Side-chain preferences of a minibinder for a DUF952 protein

A tryptophan stood out at the binding site of the DUF952 domain-containing protein from Poribacteria bacterium, lying in a helix alongside several aliphatic residues and an arginine. Acidic and aromatic side chains from nearby helices, strands and loops completed the surface. A 63-residue minibinder was varied against this site. All structures and binding outcomes described here were computational estimates, and none was measured.

The target sequence, possibly a single domain of the protein, was: MAKAVPAIIYHMTTEESHAVDDGDDGYKPDCYDEEGFIHTCTEPEWVELIGARVFPPEADILLLELDTARVRAEIIVEPAKDHWFPHIFGPLNRDAVLRSSVMVRDADGSPVFPPDWR

The starting binder sequence was: MRRRRRRRRRRRALLIAYRFLQLMKELYLENYGEDDPGDEEYIYYRDRFRRIRERILERLREL

This is the structural model for those sequences.
Amino acid sequence: MAKAVPAIIYHMTTEESHAVDDGDDGYKPDCYDEEGFIHTCTEPEWVELIGARVFPPEADILLLELDTARVRAEIIVEPAKDHWFPHIFGPLNRDAVLRSSVMVRDADGSPVFPPDWR
Amino acid sequence: MRRRRRRRRRRRALLIAYRFLQLMKELYLENYGEDDPGDEEYIYYRDRFRRIRERILERLREL
């Protein structure tokens, strides 16, 4: 059964990648051409878990909060074993970004979802 | 100087994408053991992830 697209989703990137000017097409993460979609998460706990698994500890993580009603590309929710993830199949129009924050890391080096966004 | 910074950014991004791919394989393929190799969802994600892996590795070799 298809899962509805949540109103708010989160994308993790880097400031350097996010700052690249893609002209009128919108934002594409550095590996969009290789992956074919933009990764997002629906829950703060998954943001923290994936951020820790995927980003090296020395990398700063720029977290983008997205309003899915503003996203022009197709969003498809793809179900996994115990979870599901929205994937954006196209460039991300930047006016869908409500706010951004460089994630803080705790004493263990794990990224922390911004407390003021909860 | 800009070319070296771009190459380092590119390499980091490809390695992040590779780590993401490994996580996706865990999340999407773990439920489909060898007992159900004909499952359409399994085949779809297996083939999609294989192609992504090939693209990532090719780009890393080009750096």
């Amino acid at each position: 059964m298809a899962k509805a697209v949540p109103a708010i989703i989160y994308h993790m990137t880097t400031e350097e990648s996010h700052a690249v000017d893609d002209g009128d097409d919108g934002y594409k993460p550095d590996c969009y051409d290789e992956e074919g979609f933009i990764h997002t998460c629906t829950e703060p706990e998954w943001v923290e878990l994936i951020g820790a698994r995927v980003f090296p500890p020395e990398a700063d993580i720029l977290l983008l909060e997205l309003d899915t009603a503003r996203v022009r590309a197709e969003i498809i929710v793809e179900p996994a074993k115990d979870h599901w993830f929205p994937h954006i199949f196209g460039p991300l129009n930047r006016d869908a970004v409500l706010r951004s924050s460089v994630m803080v890391r705790d004493a263990d080096g794990s990224p922390v979802f911004p407390p003021d966004w909860r | 100087m800009r070319r070296r910074r771009r190459r380092r950014r590119r390499r980091r991004a490809l390695l992040i994408a590779y780590r993401f791919l490994q996580l996706m394989k865990e999340l999407y393929l773990e439920n489909y053991g060898e007992d159900d190799p004909g499952d359409e969802e399994y085949i779809y994600y297996r083939d999609r992830f294989r192609r992504i892996r090939e693209r990532i590795l090719e780009r890393l070799r080009e750096l």

The binder's first helix made most of the contacts, running from target E16 and D30, past I50 and V54, to K81 and F85. Its second helix met target E34, E35 and E78. All mutations were made in the binder. Each variant was compared with the parent, the best design at that point, and its mutations were carried forward only if it was predicted to bind better.

According to the prediction, E26D/R59K made the binder worse at holding the target. In the first helix, E26 had formed a salt bridge with target R53, whereas the shorter aspartate found no stable partner. In the second, K59 still lay against target E34 but lacked the salt bridge the arginine had made. Both mutations preserved charge yet lost an ion pair, so either could have been responsible.

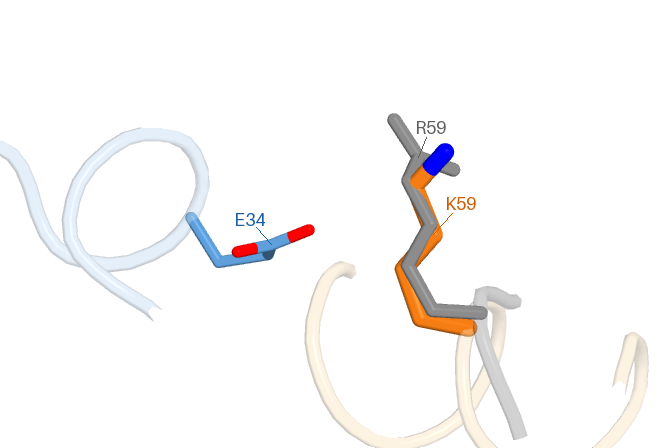
R59K beside target E34, with the old side chain in gray, the new one in orange and target residues in blue. The close-ups each come from a single predicted structure, whose polar contacts are dashed; only those that persist from model to model count as bonds in the text.

Given L23Y/E30Q, the variant was expected to fall far short of the parent in binding. L23, in the first helix, had rested on target I50, and the tyrosine spread onto W46 and R53 as well. Binder position 30 went from no lasting contact to grazing target K81. The ring may have been too bulky for its place, although the two mutations were not separated.

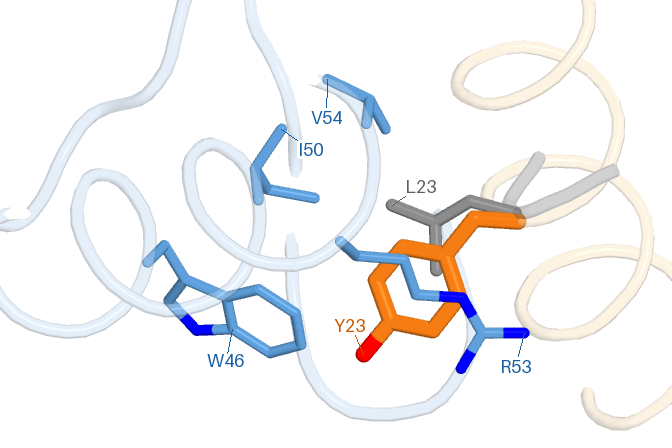
L23Y with target W46, I50, R53 and V54.

On its own, E26D reduced predicted binding. The salt bridge to target R53 again disappeared, with no other contact changing. Aspartate is one methylene shorter than glutamate and presumably could not reach the arginine. This mutation was therefore sufficient to account for the loss seen with E26D/R59K.

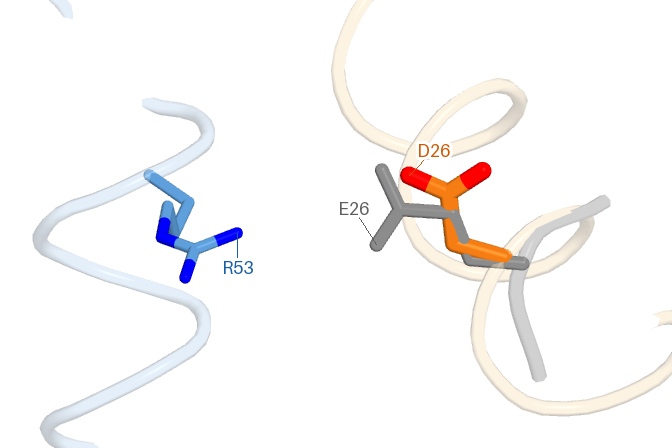
E26D with target R53.

Against the parent, the F20K variant roughly tied on predicted affinity. F20 had sat in the middle of the first helix against target H39, I50 and V54. The lysine kept H39 and V54, gave up I50 and formed a salt bridge with target E35, while binder R9 gained one with target E16. The new ion pairs may have offset the lost packing.

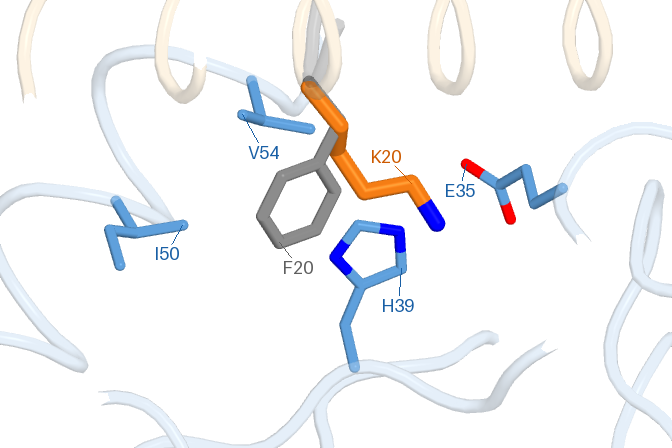
F20K with target E35, H39, I50 and V54.

The prediction for L14P/I52V was a much weaker hold on the target. L14 had touched target C31 and E34, but the proline retained only C31. Nearby, binder R9 and R10 lost their salt bridges to target D30 and E34. In the second helix, V52 met target E35 just as the isoleucine had. Proline lacks the amide hydrogen that a helix needs and may have distorted this stretch, though a cost from the smaller valine could not be excluded.

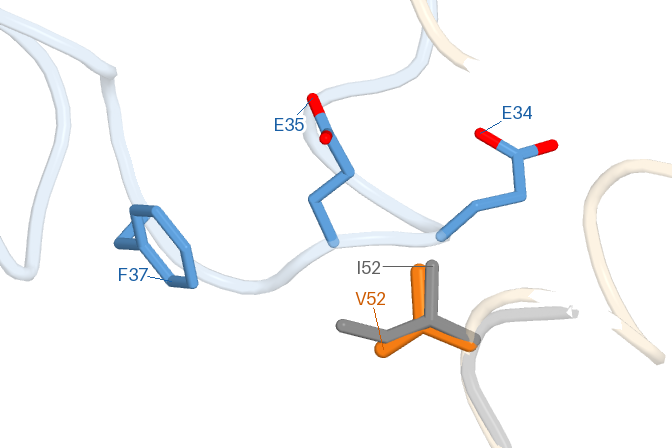
I52V with target E34, E35 and F37.

With Y28L/I52R, binding was expected to drop far below that of the parent. Y28, late in the first helix, had lain on target E78, P79 and A80 and hydrogen-bonded to the E78 backbone, while I52 had rested against target E35. The variant could not be placed reliably on the target, so its contacts were unknown. Losing the ring and putting a long, charged side chain in place of isoleucine were both plausible causes.

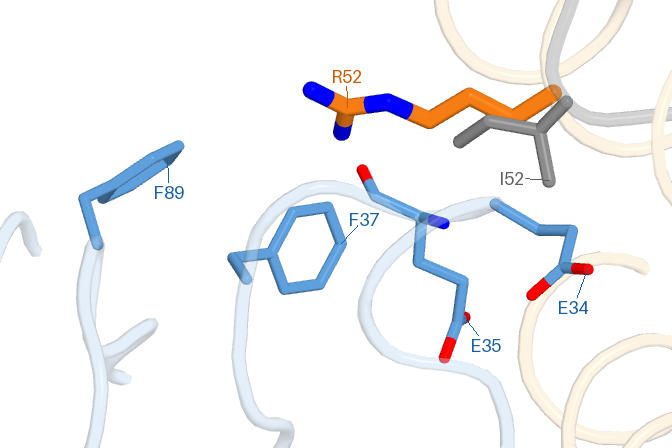
I52R with target E34, E35, F37 and F89.

In this binder, P37I did not appreciably alter predicted binding. The position lay in the loop between the helices, and neither residue made a lasting contact with the target. Binder Y28 picked up target F85, without evident benefit.

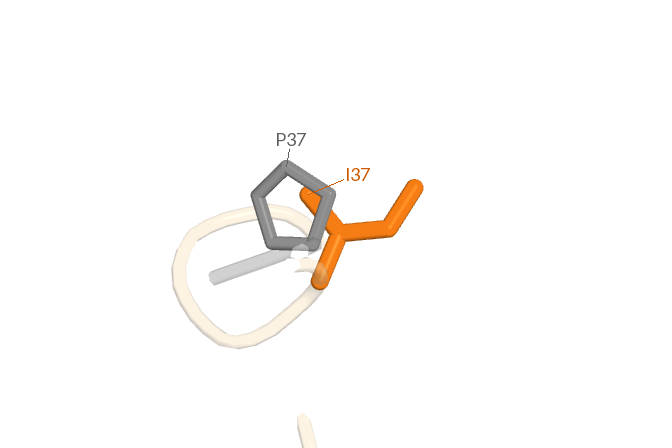
P37I, with no target residue close enough to be drawn.

Compared with the parent, the L23W variant lost heavily on predicted affinity. Where leucine had touched target I50, the indole also reached W46, R53 and F85. However, binder L27 and Y28 lost their hydrogen bonds to the backbone of target K81 and E78. The large ring probably pushed this end of the helix out of position, so that broader contact at one residue came at the expense of its neighbours.

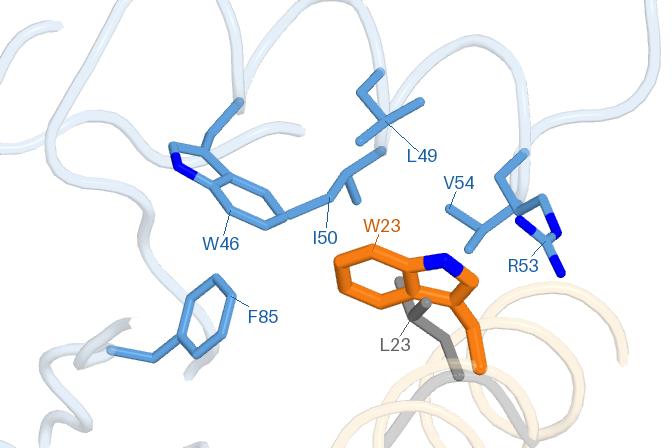
L23W with target W46, L49, I50, R53, V54 and F85.

L27I was predicted to leave the binder worse at holding the target. The leucine had nestled against target W46 and F85, and its backbone had hydrogen-bonded to that of target K81. Isoleucine kept both aromatic partners and added A80, but the hydrogen bond was gone. Branching closer to the main chain may have shifted the helix enough to break it.

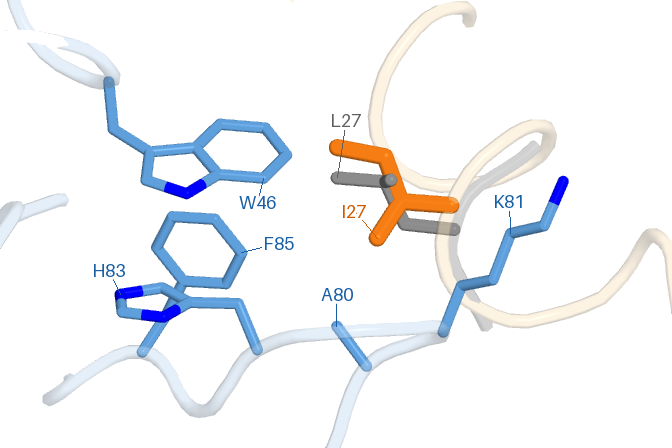
L27I with target W46, A80, K81, H83 and F85.

Given I16M, the variant was expected to about equal the parent in binding. Methionine covered the same target residues from the first helix as isoleucine had, namely V54, F55 and P56. Binder L23 and Y45 added packing on target R53 and E78, respectively. This nonpolar patch appeared to accept either a branched or a flexible hydrophobic side chain.

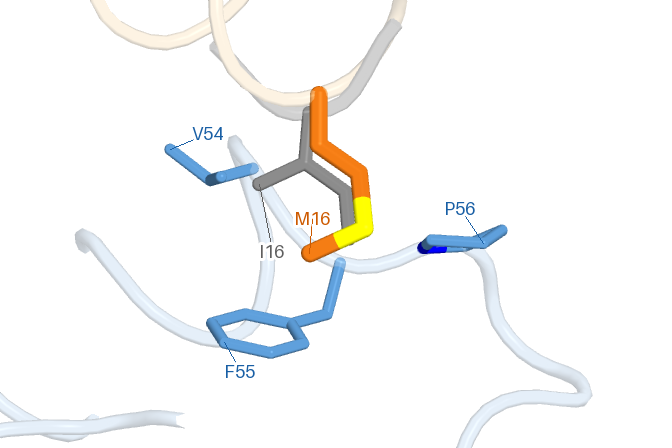
I16M with target V54, F55 and P56.

A17L/L23A sharply reduced modelled binding. In the parent, A17 had fitted against target C31 and E35, and L23 against I50, but the variant gave no dependable arrangement of the complex. The leucine may have crowded a space suited to a methyl group, or the alanine may have left a gap over I50. The two effects could not be distinguished.

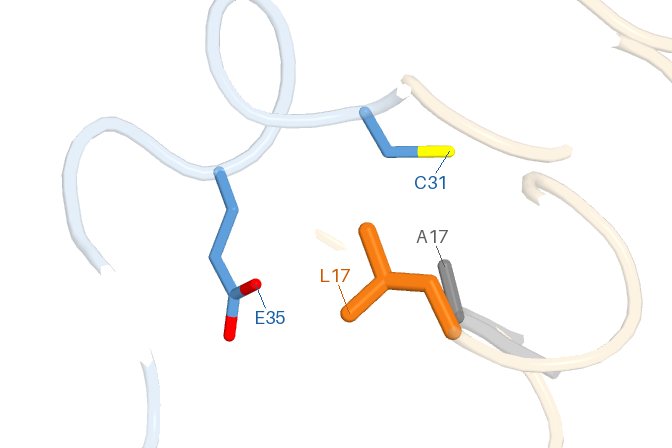
A17L with target C31 and E35.

Against the parent, the I16M/Y28F variant won on predicted affinity, and it became the new parent. M16 touched target F55 and P56 but no longer V54. Lacking the hydroxyl, F28 gave up the hydrogen bond to the target E78 backbone, yet it stayed on E78, P79 and A80 and gained F85. Binder Y45 also settled against target E78 and P79. Since I16M alone had been neutral, aromatic packing by F28 was the likelier explanation, although Y28F was never tested by itself.

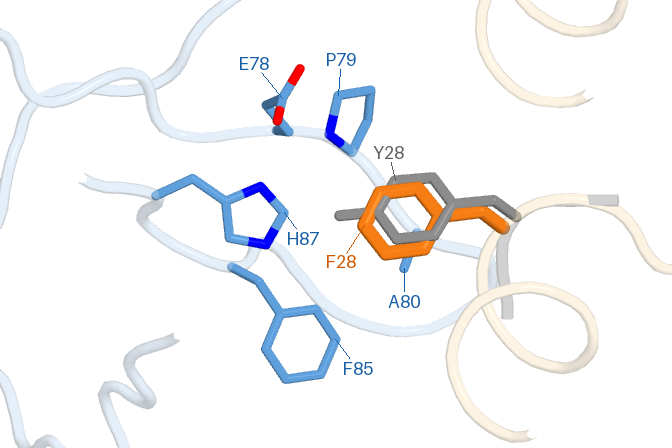
Y28F with target E78, P79, A80, F85 and H87.

According to the prediction, D36K weakened the binder's hold on the target. Neither aspartate nor lysine at this loop position engaged the target steadily, so the contacts did not explain the result.

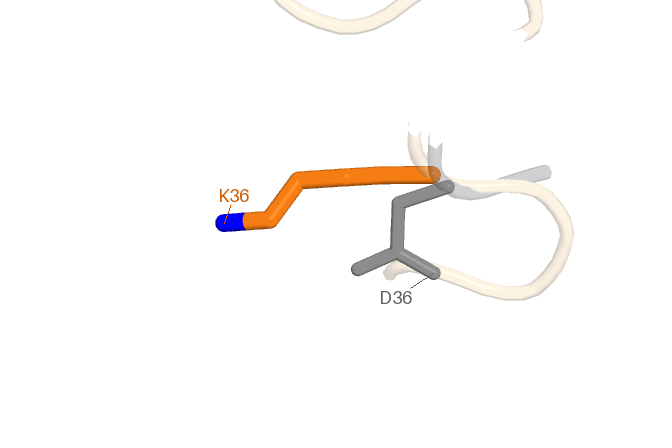
D36K, with no target residue near enough to be shown.

With E34D in the binder, the variant was expected to bind about as well as the parent. This loop residue had no persistent target contact before or after the mutation. Shortening it while keeping its charge apparently mattered little.

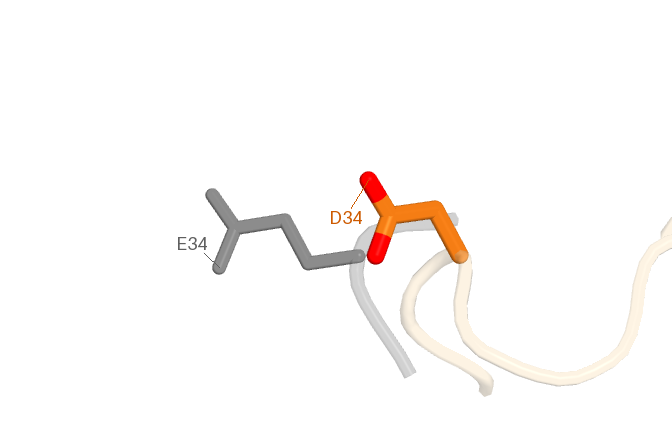
Binder mutation E34D, with no target residue close enough to be drawn.

M16I/R59E left predicted binding essentially unchanged. The restored isoleucine regained target V54 alongside F55 and P56. At position 59, the salt bridge with target E34 gave way to a close approach of like charges, which would ordinarily be unfavourable. That ion pair therefore seemed dispensable, unless the return to isoleucine had compensated for it.

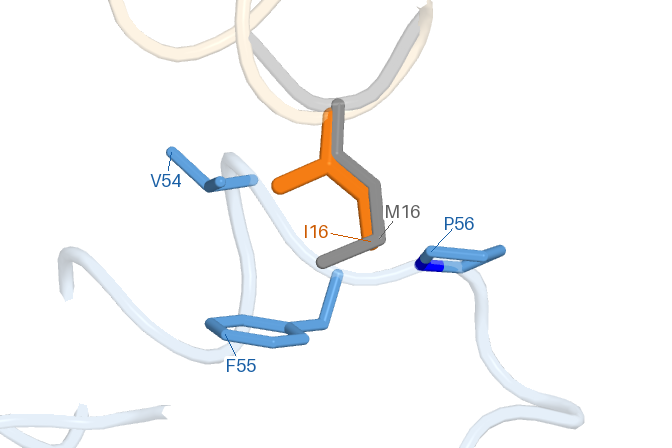
M16I with target V54, F55 and P56.

Relative to the parent, the I52H variant lost by a wide margin on predicted affinity. Isoleucine had sat against target E35, which the histidine only brushed. Farther away, binder L27 lost its backbone hydrogen bond to target K81, and binder F28 lost target E78 and F85. These distant changes suggested that I52 helped to seat the whole binder, in a way that a flat, polar ring could not.

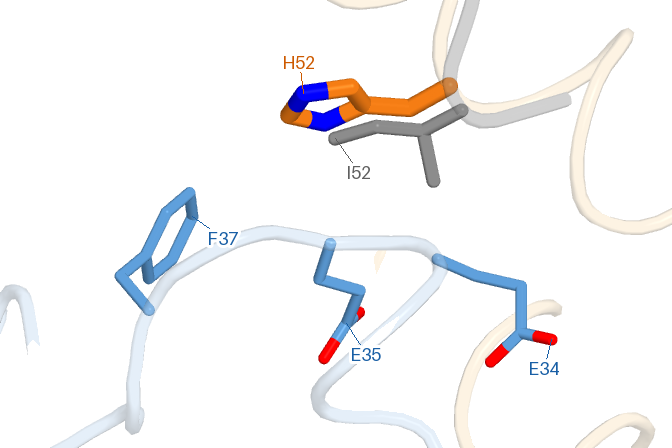
I52H with target E34, E35 and F37.

F20Y was predicted to make the binder better at holding the target, and it was carried forward into the parent. Tyrosine lay against target H39, I50 and V54 exactly as phenylalanine had, so the contacts offered no direct explanation. Together with the tolerance of lysine, the result suggested that this site suited a nonpolar body with a polar tip, perhaps because target H39 and E35 were close.

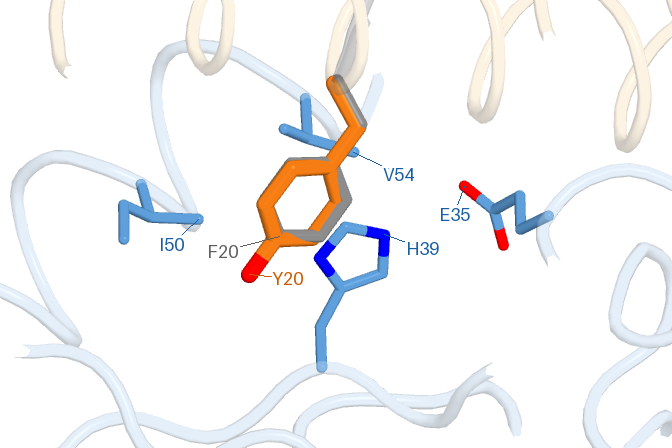
F20Y with target E35, H39, I50 and V54.

Given L23S, the variant was expected to bind far more weakly than the parent. By this stage L23 touched target L49, I50 and R53, of which serine retained only R53. Binder M24 also lost target H39, and binder F28 lost target E78. A small polar residue presumably left the aliphatic patch uncovered. Since larger rings had also fared badly, the position appeared to need a hydrophobic side chain of intermediate size.

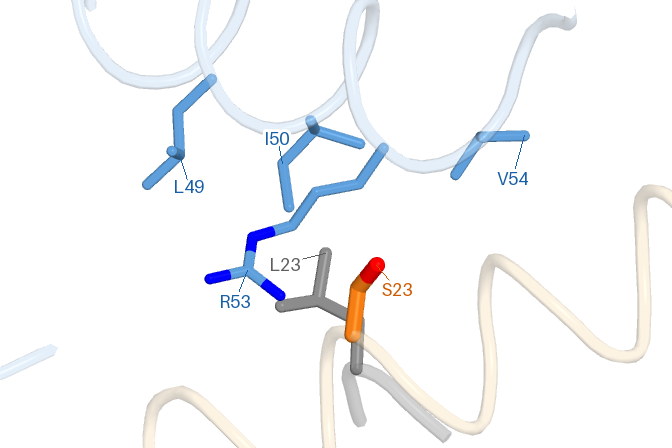
L23S with target L49, I50, R53 and V54.

The best design overall carried I16M/F20Y/Y28F and was predicted to bind better than the starting design, with a confidently modelled interface.

Its sequence was: MRRRRRRRRRRRALLMAYRYLQLMKELFLENYGEDDPGDEEYIYYRDRFRRIRERILERLREL

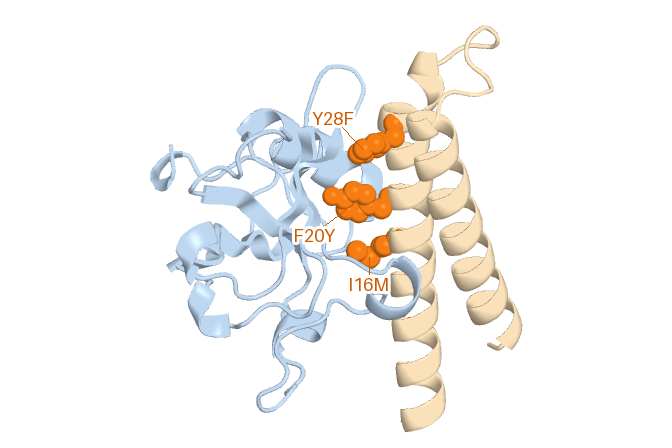
The final complex, with the target in pale blue, the binder in pale orange and the side chains that differ from the start as orange spheres.

Taken together, the predictions favoured a first helix with closely fitted side chains at binder positions 20, 23, 27 and 28. They preferred tyrosine at 20 against target H39, I50 and V54, leucine at 23 over target L49 and I50, and leucine at 27 against target W46 and F85, with its backbone bonded to K81. Phenylalanine at 28, adopted together with M16, suited target E78 to A80 and F85. Binder position 26 needed the reach of glutamate to pair with target R53, and position 52 did best with isoleucine beside target E35. Position 16 accepted isoleucine or methionine, and the ion pair at 59 seemed less important.

The predictions argued against enlarging or shrinking binder residue 23, shortening E26, and placing isoleucine at 27, histidine at 52 or lysine at loop position 36. Proline at 14 and leucine at 17 or 28 were also suspect, although each was seen only alongside another mutation. Additional contacts brought no predicted benefit when they came with the loss of the backbone hydrogen bond to target K81.